# Antibody Fv design against a bacterial glutaredoxin

The target is a bacterial glutaredoxin: MIELYLSEHCPYCVKVRNAMEEMQIPYVLRPVIVRSETPIALELKGRGGKAQVPYLVDPDRNVEMYESDDIIDYVRKHSDALLSE

The starting Fv, numbered sequentially along each chain: VH: EVQLQESGPSLVKPSQTLSLTCSVTGDSVSSNDWSWIRKFPGNKLEYMGYIDIEGDTEYHPSLKSRISITRDTSKNQHYLQLSSVTTEDTATYYCANYRGSYWGEGTLVTVSA VL: DIVLTQSPATLSVTPGDSVSLSCRASQSIFKNLHWYQQKSHESPRLLIKYIQLLHSGIPSRFSGSGSGTDFTLSINSVETEDFGMYFCQQSFDEIRTFGGGTKLEIK

Predicted starting complex, target first:
């Protein structure tokens, strides 16, 4: 299952959340408080190098990326695999 | 299908301002982030900066004092202004979306007395 | 300021050869490395994003690998339309930078 590091008020994160709802793809939300030192923000910094949102992790395909439109494009291209169990 | 087209003068005199327009079709200028990139003689590419969906800009530090990227949502265009040009600004100028998946054809701008 | 160093500067090959182009970053950029192709008189064309993900319409003979600071673009069985310039580009910084390029030319 893919993981998404998101902040509620970030416009780029809203764009990703709306796209995931449209595609009906389940994901693990990792809620980030931007510019904080919470455990999730520190985890994100360790994985991607910056505590920046949105961030995608697809552990099954060894894929990680920033950029909302890249994330949406990636999930759309892999939607069949991400929906299958 | 997104298409980008650069337009503007091909010759600019030193100390003048270089002004280029990127016309966008197939997408709304307000719905994407847009970049300007230039290619110098000798095949060196330089990322000049971008404007995001909120209208905020980020610029290459070496250009920050003389670059401006703006947009006009009613005309579906975004713009590059580079002030105080020298012959070292001679390059082919490209507009692109921030993701780098769509590029204009590029326009050669020569800075010469 | 993240410097990307590409090697070799020029690579001369015969169609059908398989090749690898190197890109080295001056610091870790994690997975934020992308590849572009630019043929004479054309705009740059996105080939690969995030090390290994082929962009739409890019032939499967192109592939990418690497991590952190060392990255490779591979072309399996070079075709005549593949000759041109290849650039790596990082997106880890807010202002992106390009490598100096590798020219792939016919032997």
């Amino acid at each position: 299952m893919i993981e998404l590091y998101l902040s509620e008020h970030c416009p780029y994160c809203v764009k990703v959340r709306n796209a995931m709802e449209e595609m009906q793809i389940p994901y693990v939300l990792r809620p980030v408080i931007v510019r904080s030192e919470t455990p999730i923000a520190l985890e994100l910094k360790g994985r991607g190098g910056k505590a920046q949102v949105p961030y995608l992790v697809d552990p099954d395909r060894n894929v990680e990326m920033y950029e909302s439109d890249d994330i949406i494009d990636y999930v759309r291209k892999h939607s069949d695999a991400l929906l299958s169990e | 299908e997104v298409q980008l087209q650069e337009s503007g003068p091909s010759l600019v005199k030193p100390s003048q301002t270089l002004s280029l327009t990127c016309s966008v079709t197939g997408d709304s200028v307000s719905s994407n982030d847009w970049s300007w990139i230039r290619k110098f003689p000798g095949n060196k590419l330089e990322y000049m900066g971008y404007i995001d969906i909120e209208g905020d800009t980020e610029y290459h530090p070496s250009l920050k004092s003389r670059i401006s990227i703006t947009r006009d949502t009613s005309k579906n265009q975004h713009y590059l202004q580079l002030s105080s040009v020298t012959t070292e600004d001679t390059a082919t100028y490209y507009c692109a979306n921030y993701r780098g998946s769509y590029w204009g054809e590029g326009t050669l701008v020569t800075v010469s007395a | 300021d993240i410097v990307l160093t590409q090697s070799p500067a020029t690579l001369s090959v015969t169609p059908g050869d398989s090749v690898s182009l190197s890109c080295r970053a001056s610091q870790s950029i994690f997975k934020n490395l992308h590849w572009y192709q630019q043929k004479s008189h054309e705009s740059p064309r996105l080939l690969i994003k995030y090390i290994q993900l082929l962009h739409s319409g890019i032939p499967s003979r192109f592939s990418g690998s690497g991590s952190g600071t060392d990255f490779t673009l591979s072309i399996n069985s070079v075709e005549t339309e593949d000759f041109g310039m290849y650039f790596c580009q990082q997106s880890f910084d807010e202002i992106r930078t390009f490598g100096g390029g590798t020219k792939l030319e016919i032997k």

All structures and effects here are computed, with each outcome coming from a comparison of predicted interfaces rather than from a measurement.

## The Gly49 loop and the helix from Asp69

With heavy-chain Glu54Pro and Tyr98Phe and light-chain Phe92Glu in place, predicted binding is weaker than for the running best, here the starting design. Pro54 rests against target Tyr12, where the glutamate only grazed target Pro11, and Phe98 still touches target Glu67. Glu92 keeps the contact with target Gly49 and the backbone hydrogen bond to target Lys50, but no longer packs against that lysine. Neighboring light-chain contacts are both gained and lost, and no single change can be blamed.

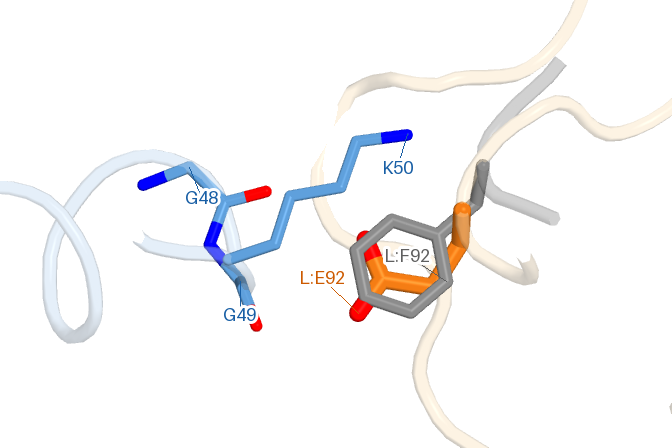
Light-chain Phe92Glu beside target Gly48, Gly49 and Lys50, with the old side chain gray, the new one orange and the target's residues blue. Dashes in these pictures mark polar contacts in a single prediction; the text counts only contacts that most of the models share.

Heavy-chain Asn32Asp is neutral for predicted binding. The asparagine only brushes target Asp69, and the aspartate puts a like charge near it. Any repulsion seems mild, perhaps because this position makes so little contact. The change is not kept.

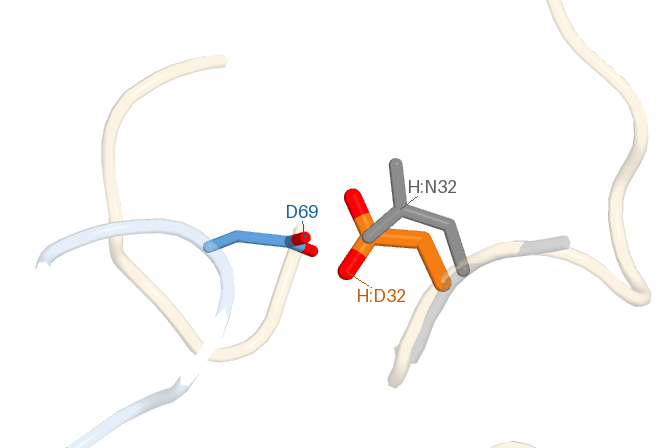
Heavy-chain Asn32Asp near target Asp69.

Note on light-chain Leu53Phe: predicted binding goes down sharply. Leucine sits between target Val63 on a strand and Tyr74 on a helix. The ring keeps Tyr74 but trades Val63 for target His78, and light-chain Lys31 loses its hydrogen bonding to target Asn62. A new backbone bond from light-chain Ser91 to target Lys50 does not compensate. The larger side chain probably fits poorly and shifts the light chain against the strand.

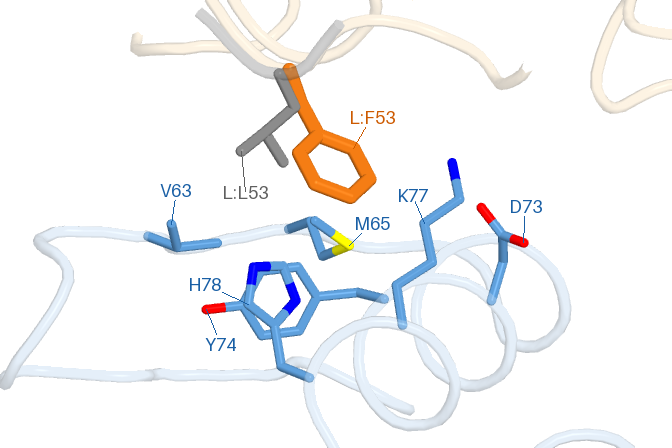
Light-chain Leu53Phe among target Val63, Met65, Tyr74 and His78.

## Around Asp70 and Arg47

With light-chain Phe30Leu and Tyr50His in place, modelled binding is about the same as for the running best. Phe30 covers target Arg47, Gly48 and Gly49, whereas leucine reaches only Gly48. His50 preserves the tyrosine's packing against target Met65 and Asp70 and its hydrogen bond to Asp70, but not the bond to the target Tyr66 backbone. Gains elsewhere, including a salt bridge from light-chain Lys49 to target Glu67, may offset these losses. Neither change is kept.

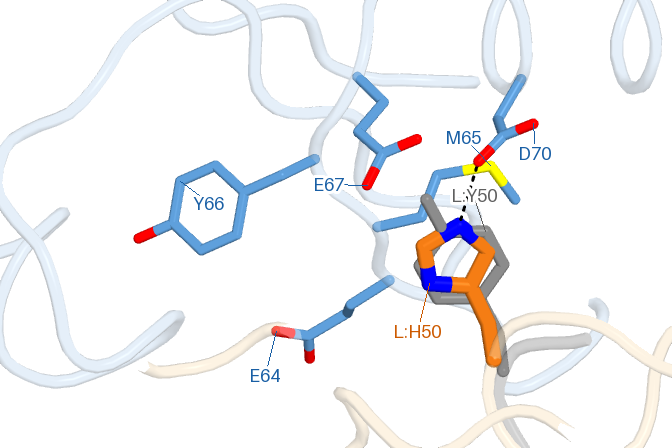
Light-chain Tyr50His beside target Met65, Tyr66 and Asp70.

Heavy-chain Arg99Pro with light-chain Lys31Asp and Tyr50Arg is strongly unfavorable for predicted binding. This mutant cannot be placed reliably on the target, so its contacts are unknown. Proline cannot reproduce the salt bridges from Arg99 to target Asp70 and Asp73. The other changes replace the hydrogen-bond partner of target Asn62 and the ring lying against target Met65. Disturbing these sites together may be too much.

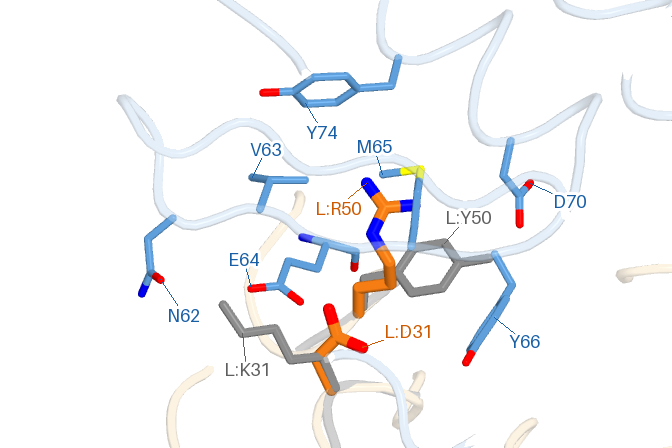
Light-chain Tyr50Arg and Lys31Asp laid onto the earlier design's pose, near target Asn62, Met65, Tyr66 and Asp70.

Note on heavy-chain Arg99Ser with light-chain Phe30Asn: expected binding goes down. The short, neutral serine hardly reaches target Asp70 and gives up the arginine's salt bridges. Asn30 hydrogen-bonds to the target Arg47 backbone, but the ring's broad contact with Arg47 through Gly49 is gone. Either loss could account for the result, and the starting design remains the running best.

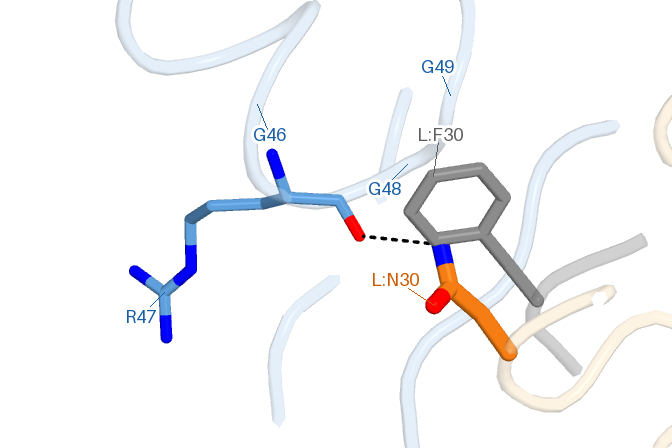
Light-chain Phe30Asn beside target Arg47, Gly48 and Gly49.

## The Tyr12 patch and the Gly48–Lys50 stretch

With heavy-chain Asp52Asn and Glu54Phe in place, predicted binding is stronger than for the running best. Position 52 only skims target Tyr12 with either residue. At 54, a glutamate that scarcely met target Pro11 gives way to a ring lying against Pro11 and Tyr12. Proline and tyrosine rings make good partners for an aromatic side chain, so Phe54 is the likelier cause, although removing the charge at 52 may also matter. Both changes carry forward.

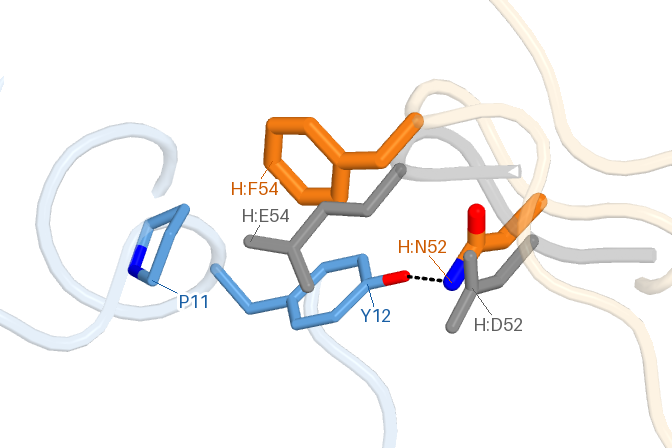
Heavy-chain Glu54Phe and Asp52Asn beside target Pro11 and Tyr12.

Light-chain Lys31Arg, Asn32Met and Arg96His together are unfavorable for modelled binding. Arg31 retains the hydrogen bonding to target Asn62 and also touches target Glu64. Met32 packs against target Tyr66, which the asparagine only brushed. His96, however, has no lasting target contact, where arginine formed a salt bridge with Glu67. That loss plausibly outweighs the added packing.

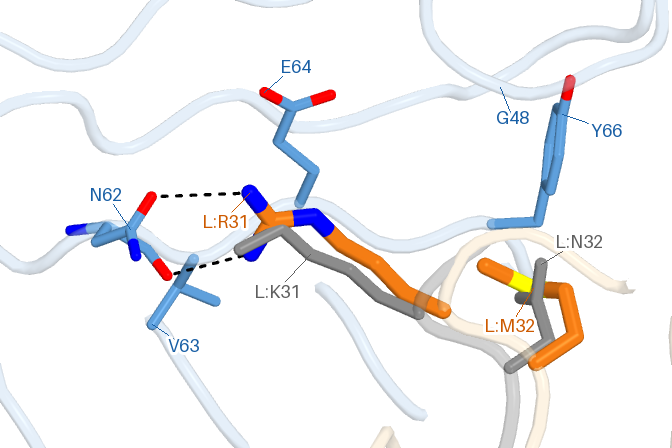
Light-chain Lys31Arg and Asn32Met near target Gly48, Asn62, Glu64 and Tyr66.

Note on light-chain Phe92Leu: predicted binding goes up. Leucine keeps the contact with target Gly49 and the backbone bond to target Lys50, giving up only the packing against that lysine. Across the interface, heavy-chain Asp33 and Ile53 gain packing with target Tyr12 and Pro11 respectively, though Asp33 also comes near the like-charged target Glu67. The smaller hydrophobic side chain may let the whole Fv seat better. This mutant becomes the running best.

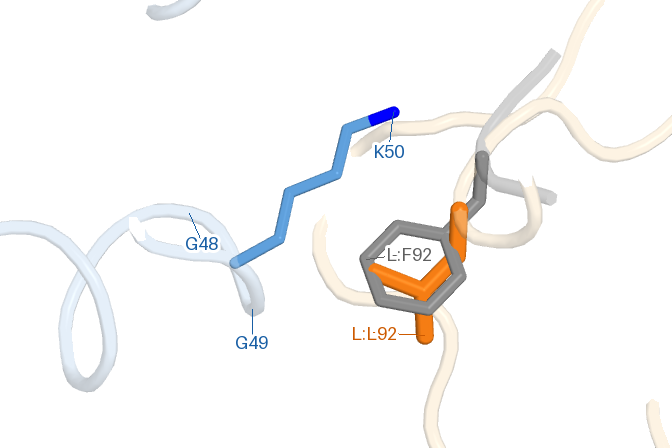
Light-chain Phe92Leu beside target Gly48, Gly49 and Lys50.

## Glu67 and its acidic neighbors

With heavy-chain Arg99Lys and light-chain Leu92Ser and Arg96Lys in place, expected binding is weaker than for the running best. Lys99 keeps the salt bridge to target Asp73 but not to Asp70, and Lys96 lets go of target Glu67. Ser92 makes only glancing contact with the target loop that leucine held. Preserving charge does not preserve these salt bridges, probably because arginine reaches farther and offers more hydrogen-bond donors.

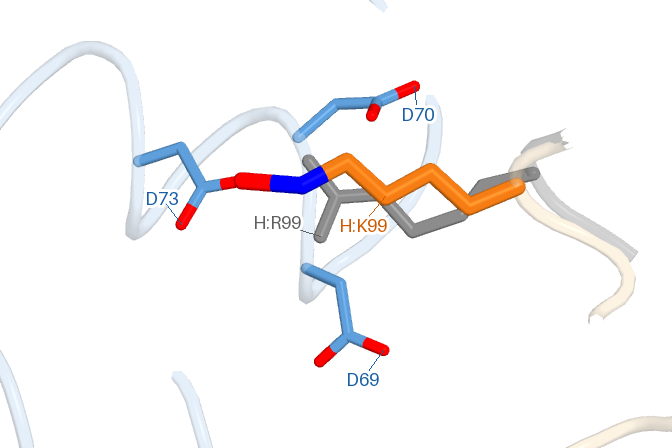
Heavy-chain Arg99Lys beside target Asp69, Asp70 and Asp73.

Heavy-chain Tyr98Lys is neutral for predicted binding. Tyrosine lies against target Glu67, while the lysine scarcely touches it and forms no salt bridge. Light-chain Lys31 also loses contact with target Glu64. A nearby opposite charge may just make up for the lost packing. The running best is unchanged.

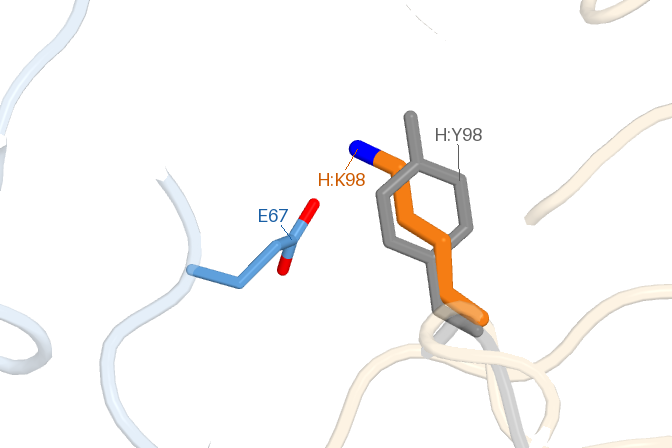
Heavy-chain Tyr98Lys near target Glu67.

Note on heavy-chain Tyr98Lys combined with light-chain Phe30Tyr and His55Asn: modelled binding goes up. Here Lys98 packs against target Glu67 and forms a salt bridge with it. Tyr30 covers target Arg47 through Gly49 as phenylalanine did, and position 55 makes no persistent contact with either residue. Light-chain Gln52 gains a hydrogen bond to the target Asn62 backbone, while some packing against target Asp70 is lost. Since Lys98 alone is neutral, the gain appears to need one or both light-chain changes. All three carry forward.

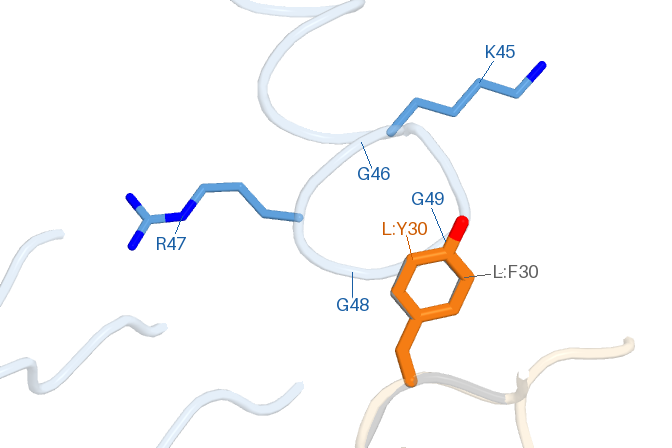
Light-chain Phe30Tyr beside target Arg47, Gly48 and Gly49.

## The Lys50 backbone and the Tyr12 ring

With heavy-chain Phe54Tyr and light-chain Ser91His in place, predicted binding is much weaker than for the running best. Tyr54 touches target Pro11 and Tyr12, whereas Phe54 by now touches only Pro11. His91 keeps the serine's backbone bond to target Lys50. Heavy-chain Arg99 regains packing against target Asp70, and light-chain Gln52 loses its bond to target Asn62. These small shifts do not explain so large a drop.

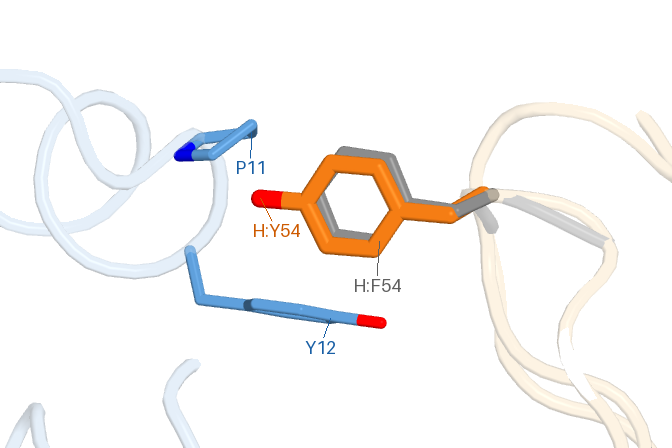
Heavy-chain Phe54Tyr beside target Pro11 and Tyr12.

Heavy-chain Lys98Asn with light-chain Ser91Arg is unfavorable for expected binding. Asn98 loses the lysine's hold on target Glu67. Arg91 keeps the backbone bond to target Lys50, but light-chain Tyr30, Lys31 and Asn32 lose packing against target Arg47, Glu64 and Tyr66 respectively. A bulky residue at 91 may displace that light-chain loop, though its effect cannot be separated from the lost salt bridge.

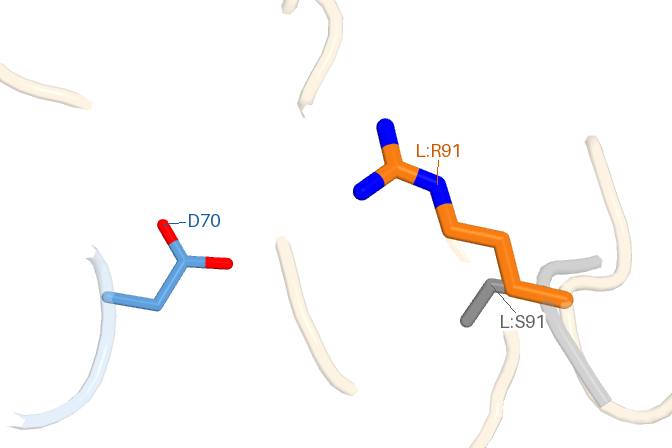
Light-chain Ser91Arg shown with target Asp70.

Note on heavy-chain Asp33Tyr with light-chain Leu92Lys: predicted binding goes down steeply. Tyr33 removes the like charge near target Glu67 and still touches target Tyr12, but both position 33 and heavy-chain Ile53 stop hydrogen-bonding to Tyr12. Lys92 keeps target Gly49 yet loses the backbone bond to target Lys50, whose charge may repel it. Added packing against target Tyr66 and Asp70 does not appear to replace these polar contacts.

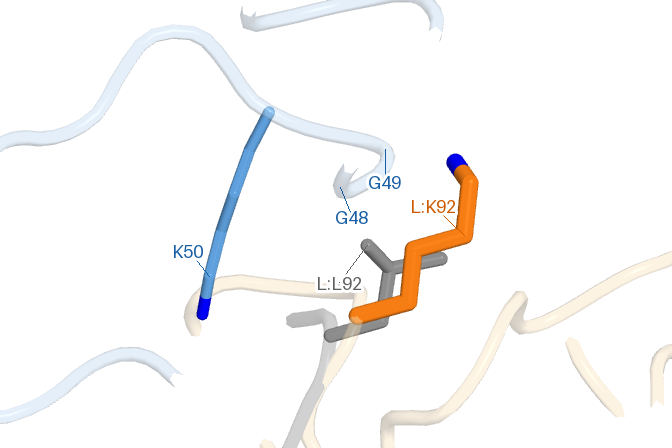
Light-chain Leu92Lys beside target Gly48, Gly49 and Lys50.

With heavy-chain Asp33Gly and Ile53Val and light-chain Tyr50Leu in place, modelled binding is far weaker than for the running best. No dependable bound arrangement emerges, so any explanation rests on the old contacts. Glycine removes the side chain bonded to target Tyr12, and valine shortens the one against target Pro11 and Tyr12. Leucine lacks the hydroxyl that can bond to target Asp70 and the Tyr66 backbone. None of these changes is kept.

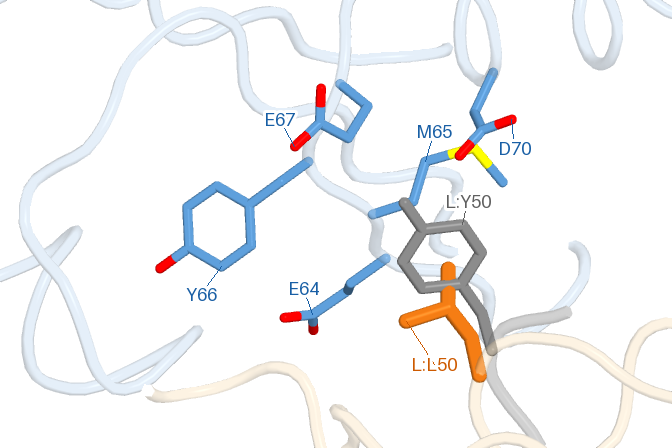
Light-chain Tyr50Leu near target Met65, Tyr66 and Asp70.

## The whole interface

The best design overall carries heavy-chain Asp52Asn, Glu54Phe and Tyr98Lys with light-chain Phe30Tyr, His55Asn and Phe92Leu. Its interface is modelled with confidence, and its predicted binding is far stronger than that of the starting design.

Final sequence: VH: EVQLQESGPSLVKPSQTLSLTCSVTGDSVSSNDWSWIRKFPGNKLEYMGYINIFGDTEYHPSLKSRISITRDTSKNQHYLQLSSVTTEDTATYYCANKRGSYWGEGTLVTVSA VL: DIVLTQSPATLSVTPGDSVSLSCRASQSIYKNLHWYQQKSHESPRLLIKYIQLLNSGIPSRFSGSGSGTDFTLSINSVETEDFGMYFCQQSLDEIRTFGGGTKLEIK

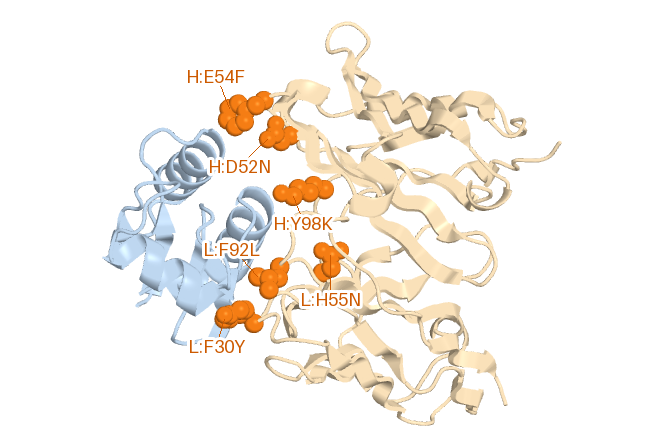
The final complex, with the target pale blue, the binder pale orange and the side chains that differ from the start as orange spheres.

The predictions favor positive charges facing the target's acidic patch: heavy-chain Arg99 and light-chain Lys49 at Asp70, with Arg99 also reaching Asp73, and light-chain Arg96 at Glu67. Heavy-chain Lys98 joins at Glu67 but is neutral as a lone change. Beside this patch, light-chain position 50 appears to need a ring that can hydrogen-bond to target Asp70, and light-chain Lys31 and Gln52 bond to the target Asn62 backbone.

At target Pro11 and Tyr12, the predictions favor hydrophobic heavy-chain Ile53 and Phe54 alongside the hydrogen bond from heavy-chain Asp33. The target's Arg47–Lys50 stretch suits an aromatic ring at light-chain 30, a small residue at 91 and leucine at 92. Target Val63 and Tyr74 prefer leucine to phenylalanine at light-chain 53.

Phenylalanine at light-chain 53 is the clearest thing to avoid, because it is tested alone. The other warnings come from combined changes and are less certain: replacing heavy-chain Arg99 or light-chain Arg96, even with lysine; removing heavy-chain Asp33; putting arginine or leucine at light-chain 50; enlarging light-chain Ser91; and making light-chain 92 polar or charged.